Antibody recognition of a dihydroneopterin aldolase

A histidine in a loop between two strands marks this site on dihydroneopterin aldolase from Azospirillaceae. The starting antibody Fv meets it with both VH and VL.

Target, possibly one domain of the protein: MNDQNLRILIKQVAVDLPLGVPPAATPCLFSLTLETDITGPFLGDTDDLHITIDYSRIVRHILQVLPGQGPFADAATVAEAVLVYVTAFDERITGQHLWMQAGHLELERNWRRGT

Starting design: VH: QVQLVQSGAEVKKPGSSVKVSCKASGGSPNSRLTSWVRQAPGQGLEWMGWINTVYGYANYAQKFQGRVIITADESSNTAYMELNSLKSEDTAVYYCAKGPGYKDSDGLYKSLPEFDIWGQGTMVTVSS VL: DIVLTQTPLSLPVSLGDQASISCRSSQSLLHSDGNNYLHWYLQKPGQSPKLLIYKASNRASGVPDRFSGSGSGTDFTLKISRVEAEDLGVYFCSQSDEYTPLTFGAGTKLELK

This is the structural model for those sequences.
Amino acid sequence: MNDQNLRILIKQVAVDLPLGVPPAATPCLFSLTLETDITGPFLGDTDDLHITIDYSRIVRHILQVLPGQGPFADAATVAEAVLVYVTAFDERITGQHLWMQAGHLELERNWRRGT
Amino acid sequence: QVQLVQSGAEVKKPGSSVKVSCKASGGSPNSRLTSWVRQAPGQGLEWMGWINTVYGYANYAQKFQGRVIITADESSNTAYMELNSLKSEDTAVYYCAKGPGYKDSDGLYKSLPEFDIWGQGTMVTVSS
Amino acid sequence: DIVLTQTPLSLPVSLGDQASISCRSSQSLLHSDGNNYLHWYLQKPGQSPKLLIYKASNRASGVPDRFSGSGSGTDFTLKISRVEAEDLGVYFCSQSDEYTPLTFGAGTKLELK
Repeated sequence: MNDQNLRILIKQVAVDLPLGVPPAATPCLFSLTLETDITGPFLGDTDDLHITIDYSRIVRHILQVLPGQGPFADAATVAEAVLVYVTAFDERITGQHLWMQAGHLELERNWRRGT
Repeated sequence: QVQLVQSGAEVKKPGSSVKVSCKASGGSPNSRLTSWVRQAPGQGLEWMGWINTVYGYANYAQKFQGRVIITADESSNTAYMELNSLKSEDTAVYYCAKGPGYKDSDGLYKSLPEFDIWGQGTMVTVSS
Repeated sequence: DIVLTQTPLSLPVSLGDQASISCRSSQSLLHSDGNNYLHWYLQKPGQSPKLLIYKASNRASGVPDRFSGSGSGTDFTLKISRVEAEDLGVYFCSQSDEYTPLTFGAGTKLELK
């Protein structure tokens, strides 16, 4: 069977964030993989956003809102802020994998609905 | 036991590009950043940037932003540094370097930049 | 960016002398874990740099005990108790914060008088 649930990849979202104690402007990079319960062929000419997830709003949140939620004590606190936002963004998101790099630090977080 | 082996010396014309390779063998899987450092003849060391070789994410020193592209091929354990729009001032030895790495109990990877492993260096000469 | 200022830029010595090299940072390198993230390298002529001291005072593997590092915060010193011919070359300090870009000092050339 070639039909799969829709999976959304958001790669290489770069933003400077105030990290550390004392805070310093830190280049950060985010990549997210969103698992959804949306099924069926994703090819076609429909523009109905009701069928898909408007992940551009997630990108804008990371770029424009997240910096103002700082300063952040560490990379783990940043990752939690992103996970909380994405978890609440659309109930059709059933899982997420977050990867981030902040300076020399790298971390991954996984979340699945119902666990 | 970790070795970084770089590609051979190059002679380039102004305005062209160069791509230097750095192949890693051995070493800790937890050390996931490879840095590039250059040294013009008779000059000091200048950090250019690093790459996370697992995720292909690079970060660049401000001086090189826009002229350098650092990439990696995880399957071959090789990092690449490409420097574009070469000028005579880019004549230098280019090094790749790595430090120790570890993963803590919370899944945080830390690639330490106290470089205990260096490539042999690649001389790039830009001559008019 | 954090600026590292090394002094002197050239240090003439006789074999057997004690040598002392300074590195001053524009910002404190003392981390909340109690470590100072300042490192020292030696580059001998025609060779790649070699790590000597990491985190201000720890000797790297295989480094003789005549090398010692000290200092905290913004002021750091590398000492060589008895200079040998194999110690000649250029010494660089570097800094590595978890969240800031790497930088190097300009270097100190240790050379025979």

The histidine, H104, leads into a strand bearing L105, E106 and E108. Binder residues are labelled VH or VL and numbered sequentially along each chain; unlabelled residues are the target's. All structures and outcomes here come from calculation, not from experiment. Each design is compared with the working design, the best so far.

Design 1. VH L33D and VH Y109D replace a leucine resting on H104 and a tyrosine that lies against E106 and pairs with its backbone. Predicted affinity falls sharply. No reliable binding arrangement emerges. An aspartate may be repelled by E106, but the replacements cannot be judged separately.

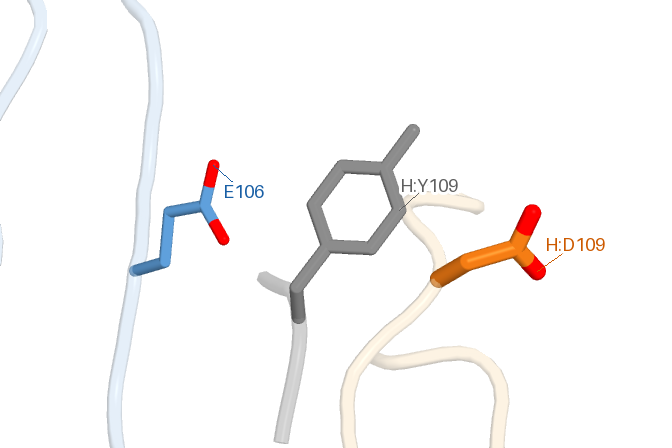
VH Y109D near E106, overlaid on the earlier pose, with the old side chain gray, the new one orange and target residues blue. Here and below, any dashes link polar atoms that lie close in one sampled model; the text goes by what most predictions agree on, which may be fewer bonds.

Design 2. VH L33Y enlarges the residue on H104, while VH Y57G removes a ring lying across L29, W99 and Q101. Predicted binding is much weaker, with no dependable pose. Crowding at one position or lost surface at the other could be responsible.

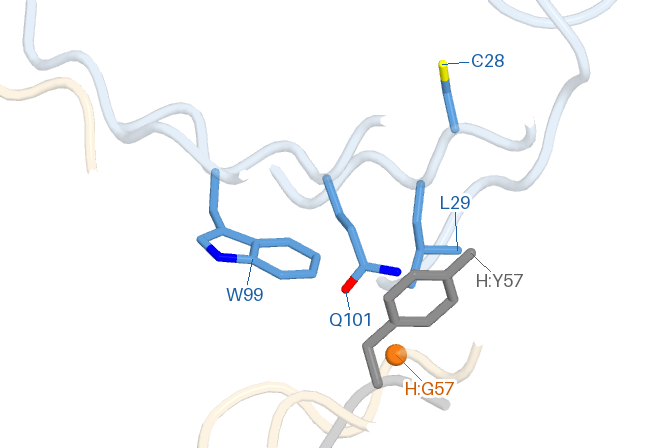
VH Y57G with L29, W99 and Q101.

Design 3. VH Y109K, at the E106 contact, accompanies VL Y99I. The VL tyrosine touches L19, G20, T26, A102 and L105 and hydrogen-bonds to the A75 backbone. The pair is expected to hurt badly, and the complex becomes uncertain. Isoleucine lacks tyrosine's reach and hydroxyl, which may matter.

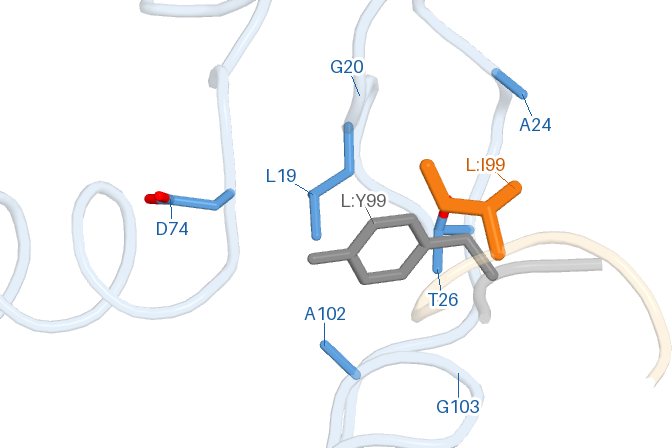
VL Y99I with L19, G20, T26 and A102.

Design 4. VH R32K alters a salt bridge to E106, and VH D106A alters a residue with a backbone hydrogen bond to target R109. This is expected to be a far weaker binder. No trustworthy pose is found. Lysine keeps the charge but may not reproduce arginine's geometry, and alanine removes a charge near the target arginine.

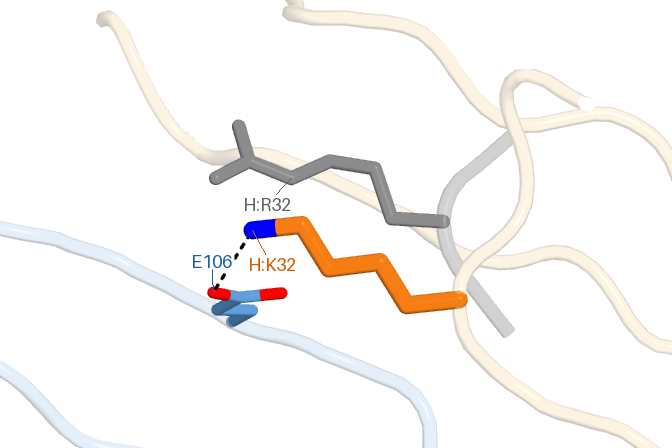
VH R32K with E106.

Design 5. VH Y57F takes the hydroxyl from the ring on L29, W99 and Q101, and VL Y99W enlarges the ring between L19 and L105. Predicted affinity falls steeply and the pose is unresolved. Aromatic character alone seems insufficient at one or both positions.

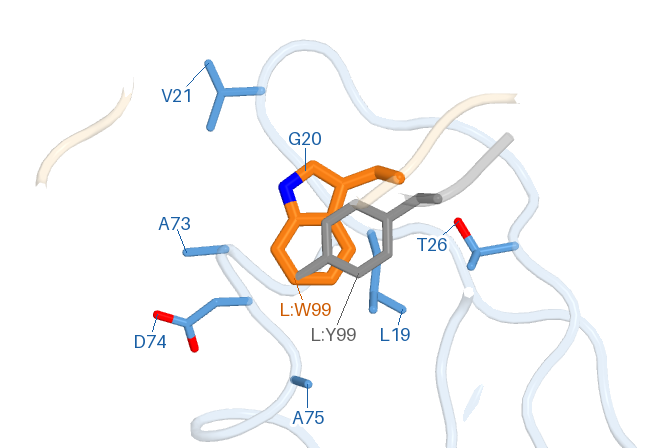
VL Y99W with L19, G20, T26 and A75.

Design 6. VH N59R replaces an asparagine that grazes P27, and VH Y109K again puts lysine at the E106 contact. The combination is expected to reduce affinity. Without a credible pose, the cause remains open.

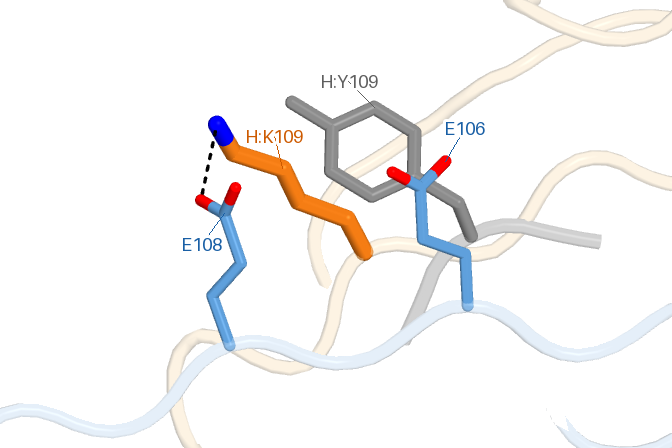
VH Y109K with E106 and E108.

Design 7. VH Y55R replaces a tyrosine that lies against W99 and E106 and hydrogen-bonds to E108. Predicted affinity rises greatly, and this becomes the working design. Arginine keeps the W99 contact and forms salt bridges to both glutamates, while VH N59 settles on P27 and VL Y99 reaches D74. A long, positive side chain probably suits this patch, where an aromatic surface adjoins acids.

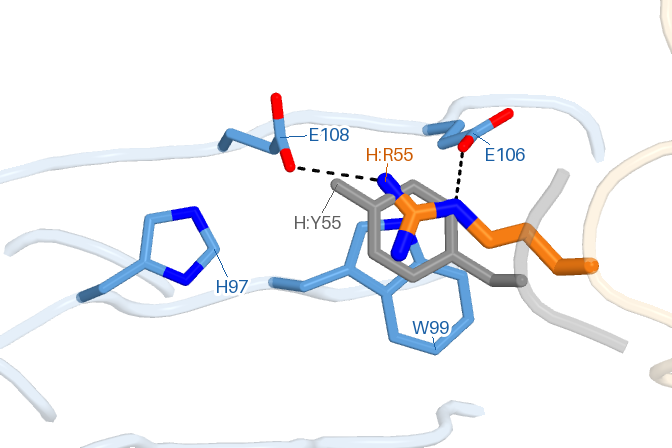
VH Y55R with W99, E106 and E108.

Design 8. VH P29S changes a residue with no lasting target contact, and VH Y109R changes the one paired with E106. Predicted binding is essentially unchanged, so design 7 stays. Arginine preserves the tyrosine's contacts. VH G107 gains a backbone bond to E108 while VH R55 loses its bridge to E106, changes that may offset each other.

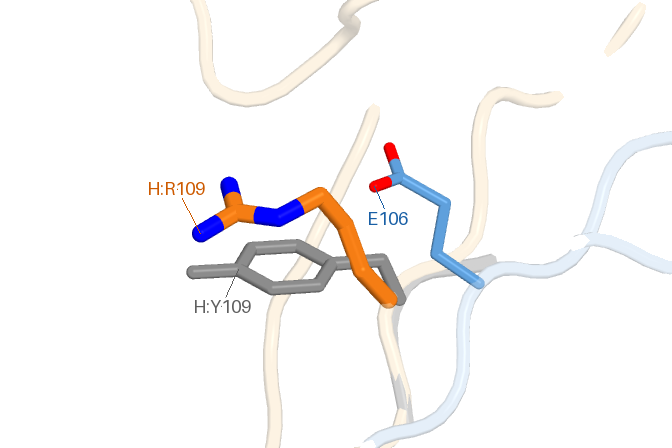
VH Y109R with E106.

Design 9. VL S32A replaces a serine that brushes V21, and VL Y99M replaces the ring bonded to A75. The pair is expected to reduce affinity greatly. No clear pose results. Methionine is hydrophobic but supplies neither a flat face nor a hydroxyl, a plausible cause.

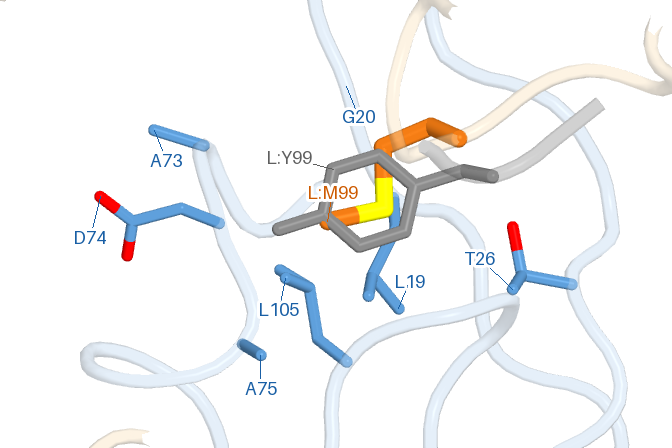
VL Y99M with L19, T26, A75 and L105.

Design 10. VH S111R enlarges a residue paired with the H104 backbone, while VL Y99V shortens the side chain spanning L19 and L105. Predicted binding is far weaker, and the binder's placement is uncertain. Arginine may crowd the loop, or valine may leave a gap.

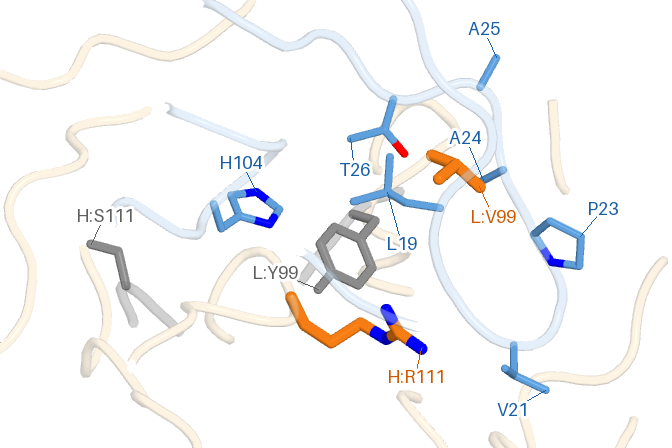
VL Y99V and VH S111R with L19, T26 and H104, overlaid on the earlier pose.

Design 11. VH L33I and VH N59T change the residues resting on H104 and P27. This is expected to be a weaker binder. Both contacts survive and VL gains others, but VH W50 leaves Q101, VH L108 leaves L105, and VL D97 loses its bond to H104. The branched side chains may shift their neighbours.

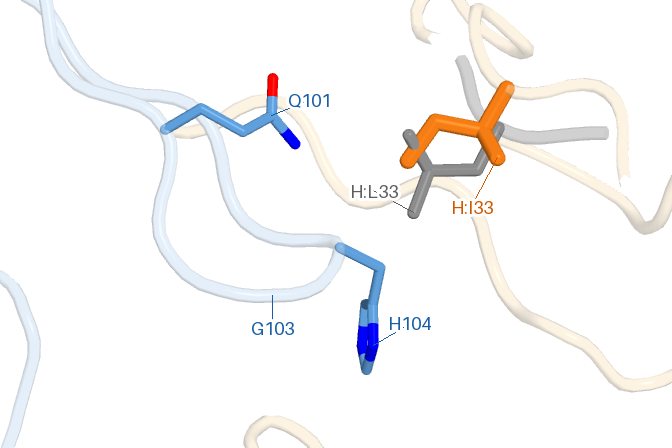
VH L33I with Q101, G103 and H104.

Design 12. VH L33T shortens the leucine on H104, and VL Y99F removes the hydroxyl from the tyrosine bonded to A75. Predicted affinity falls a long way. Threonine makes no lasting contact, and VL D97 again releases H104. Phenylalanine retains L19, G20, T26 and L105 but loses D74, A75 and A102, suggesting that the hydroxyl helps seat the ring.

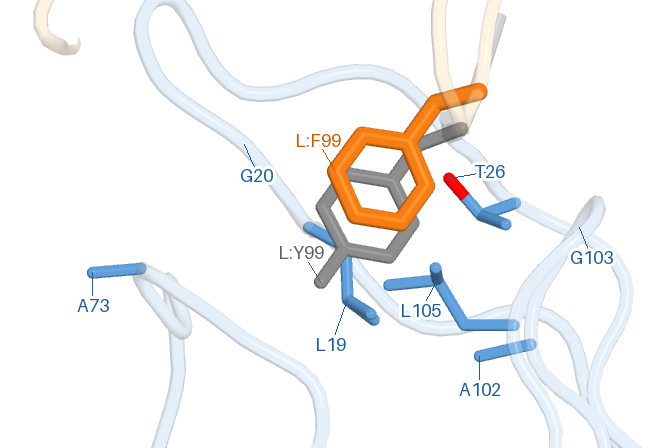
VL Y99F with L19, G20, T26 and L105.

Design 13. VL S32Y puts a ring in place of the serine skimming V21. The replacement is expected to hurt. Tyrosine does rest against V21, but VL Y99 loses D74, so the added bulk may disturb a more useful contact.

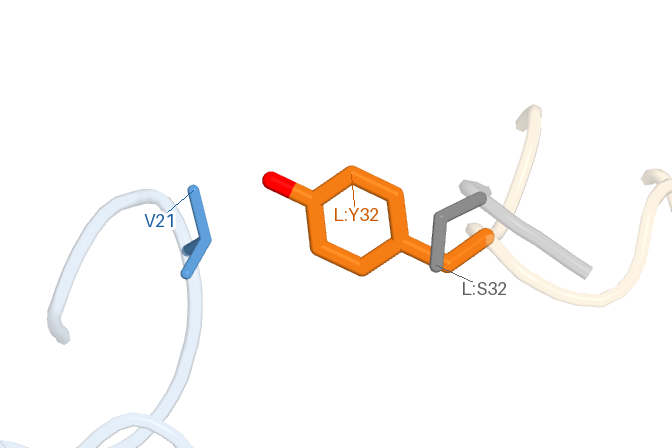
VL S32Y with V21, the earlier binder overlaid on the new pose.

Design 14. VH L33A trims the H104 contact, and VH R55Y restores tyrosine in place of the arginine bridging E106 and E108. Predicted binding is much weaker, with no convincing pose. The reversal gives up the gain of design 7. Since only VH L33A distinguishes this sequence from the start, the lost pose also suggests that leucine matters.

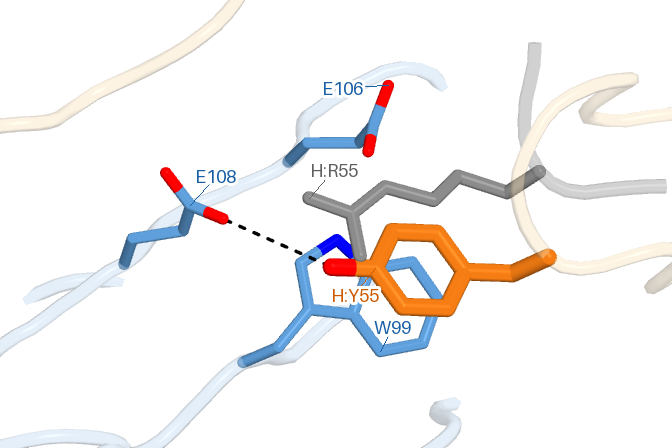
VH R55Y with W99, E106 and E108.

Design 15. VH Y109R returns at the E106 contact, now with VL E98D, which shortens a residue bonded to H104 and touching L105. The pair is expected to enhance affinity and is carried forward. Both positions keep their contacts. The exchange seen in design 8 recurs, and VL Y99 adds a backbone hydrogen bond to T26. That comparison hints that the shorter acid helps, although design 8 also carried VH P29S.

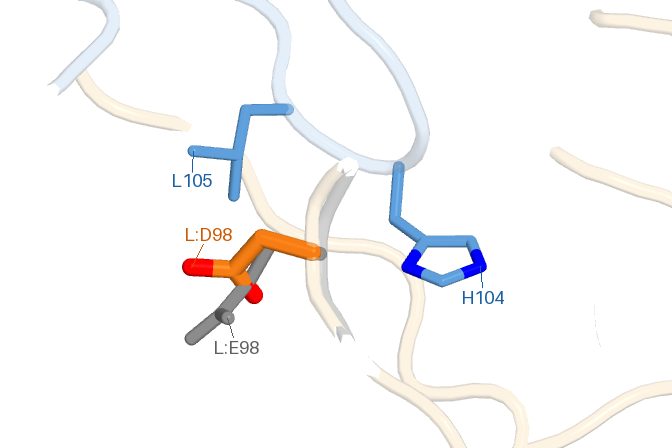
VL E98D with H104 and L105.

Design 16. VL D97Q and VL L102P replace an aspartate with a backbone hydrogen bond to H104 and a leucine resting on it. Predicted affinity rises, and both are kept. Glutamine only grazes H104, proline makes no lasting contact, and VL D98 loses its backbone pairing. VH W50 moves from Q101 to H104, and VL Q27 meets P22 as VH N59 leaves P27. The loop may seat differently, but the contacts do not clearly explain the gain.

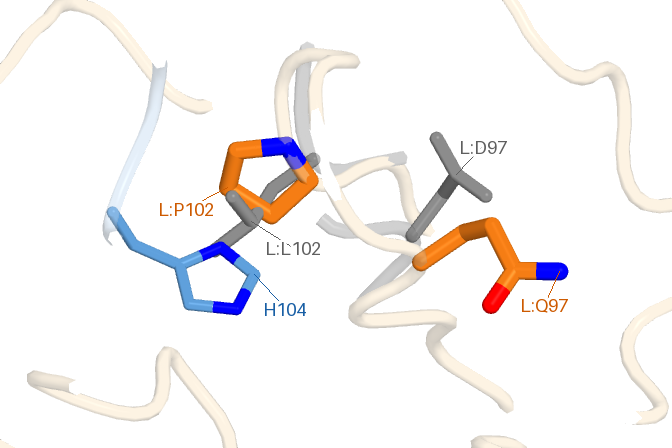
VL D97Q and VL L102P with H104.

Design 16 is the best overall and is expected to be a much stronger binder than the start. It carries VH Y55R and Y109R, with VL D97Q, E98D and L102P.

Final design: VH: QVQLVQSGAEVKKPGSSVKVSCKASGGSPNSRLTSWVRQAPGQGLEWMGWINTVRGYANYAQKFQGRVIITADESSNTAYMELNSLKSEDTAVYYCAKGPGYKDSDGLRKSLPEFDIWGQGTMVTVSS VL: DIVLTQTPLSLPVSLGDQASISCRSSQSLLHSDGNNYLHWYLQKPGQSPKLLIYKASNRASGVPDRFSGSGSGTDFTLKISRVEAEDLGVYFCSQSQDYTPPTFGAGTKLELK

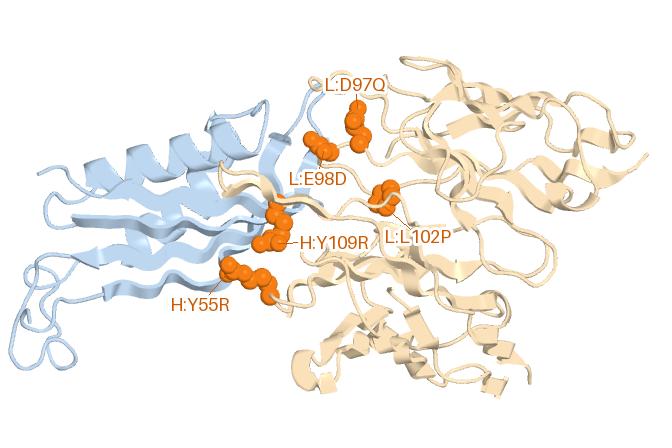
The final complex, with the target pale blue, the binder pale orange and side chains differing from the start as orange spheres.

The predictions favor a binder that follows the strand from H104 to E108 with backbone bonds from VH G107, R109 and S111, and meets its glutamates with arginines at VH 32 and, most clearly, VH 55. They favor leucine at VH 33 against H104, tyrosine at VH 57 over L29 and Q101, and tyrosine at VL 99, with its ring between L19 and L105 and its hydroxyl within reach of A75. Aspartate at VL 98 and glutamine and proline at VL 97 and 102 are favored within the combinations tested.

Every design replacing VH L33, VH Y57 or VL Y99 has weaker predicted binding, though each includes a second replacement. With that caveat, the predictions favor preserving these residues, avoiding aspartate or lysine at VH 109, and keeping VL 32 small.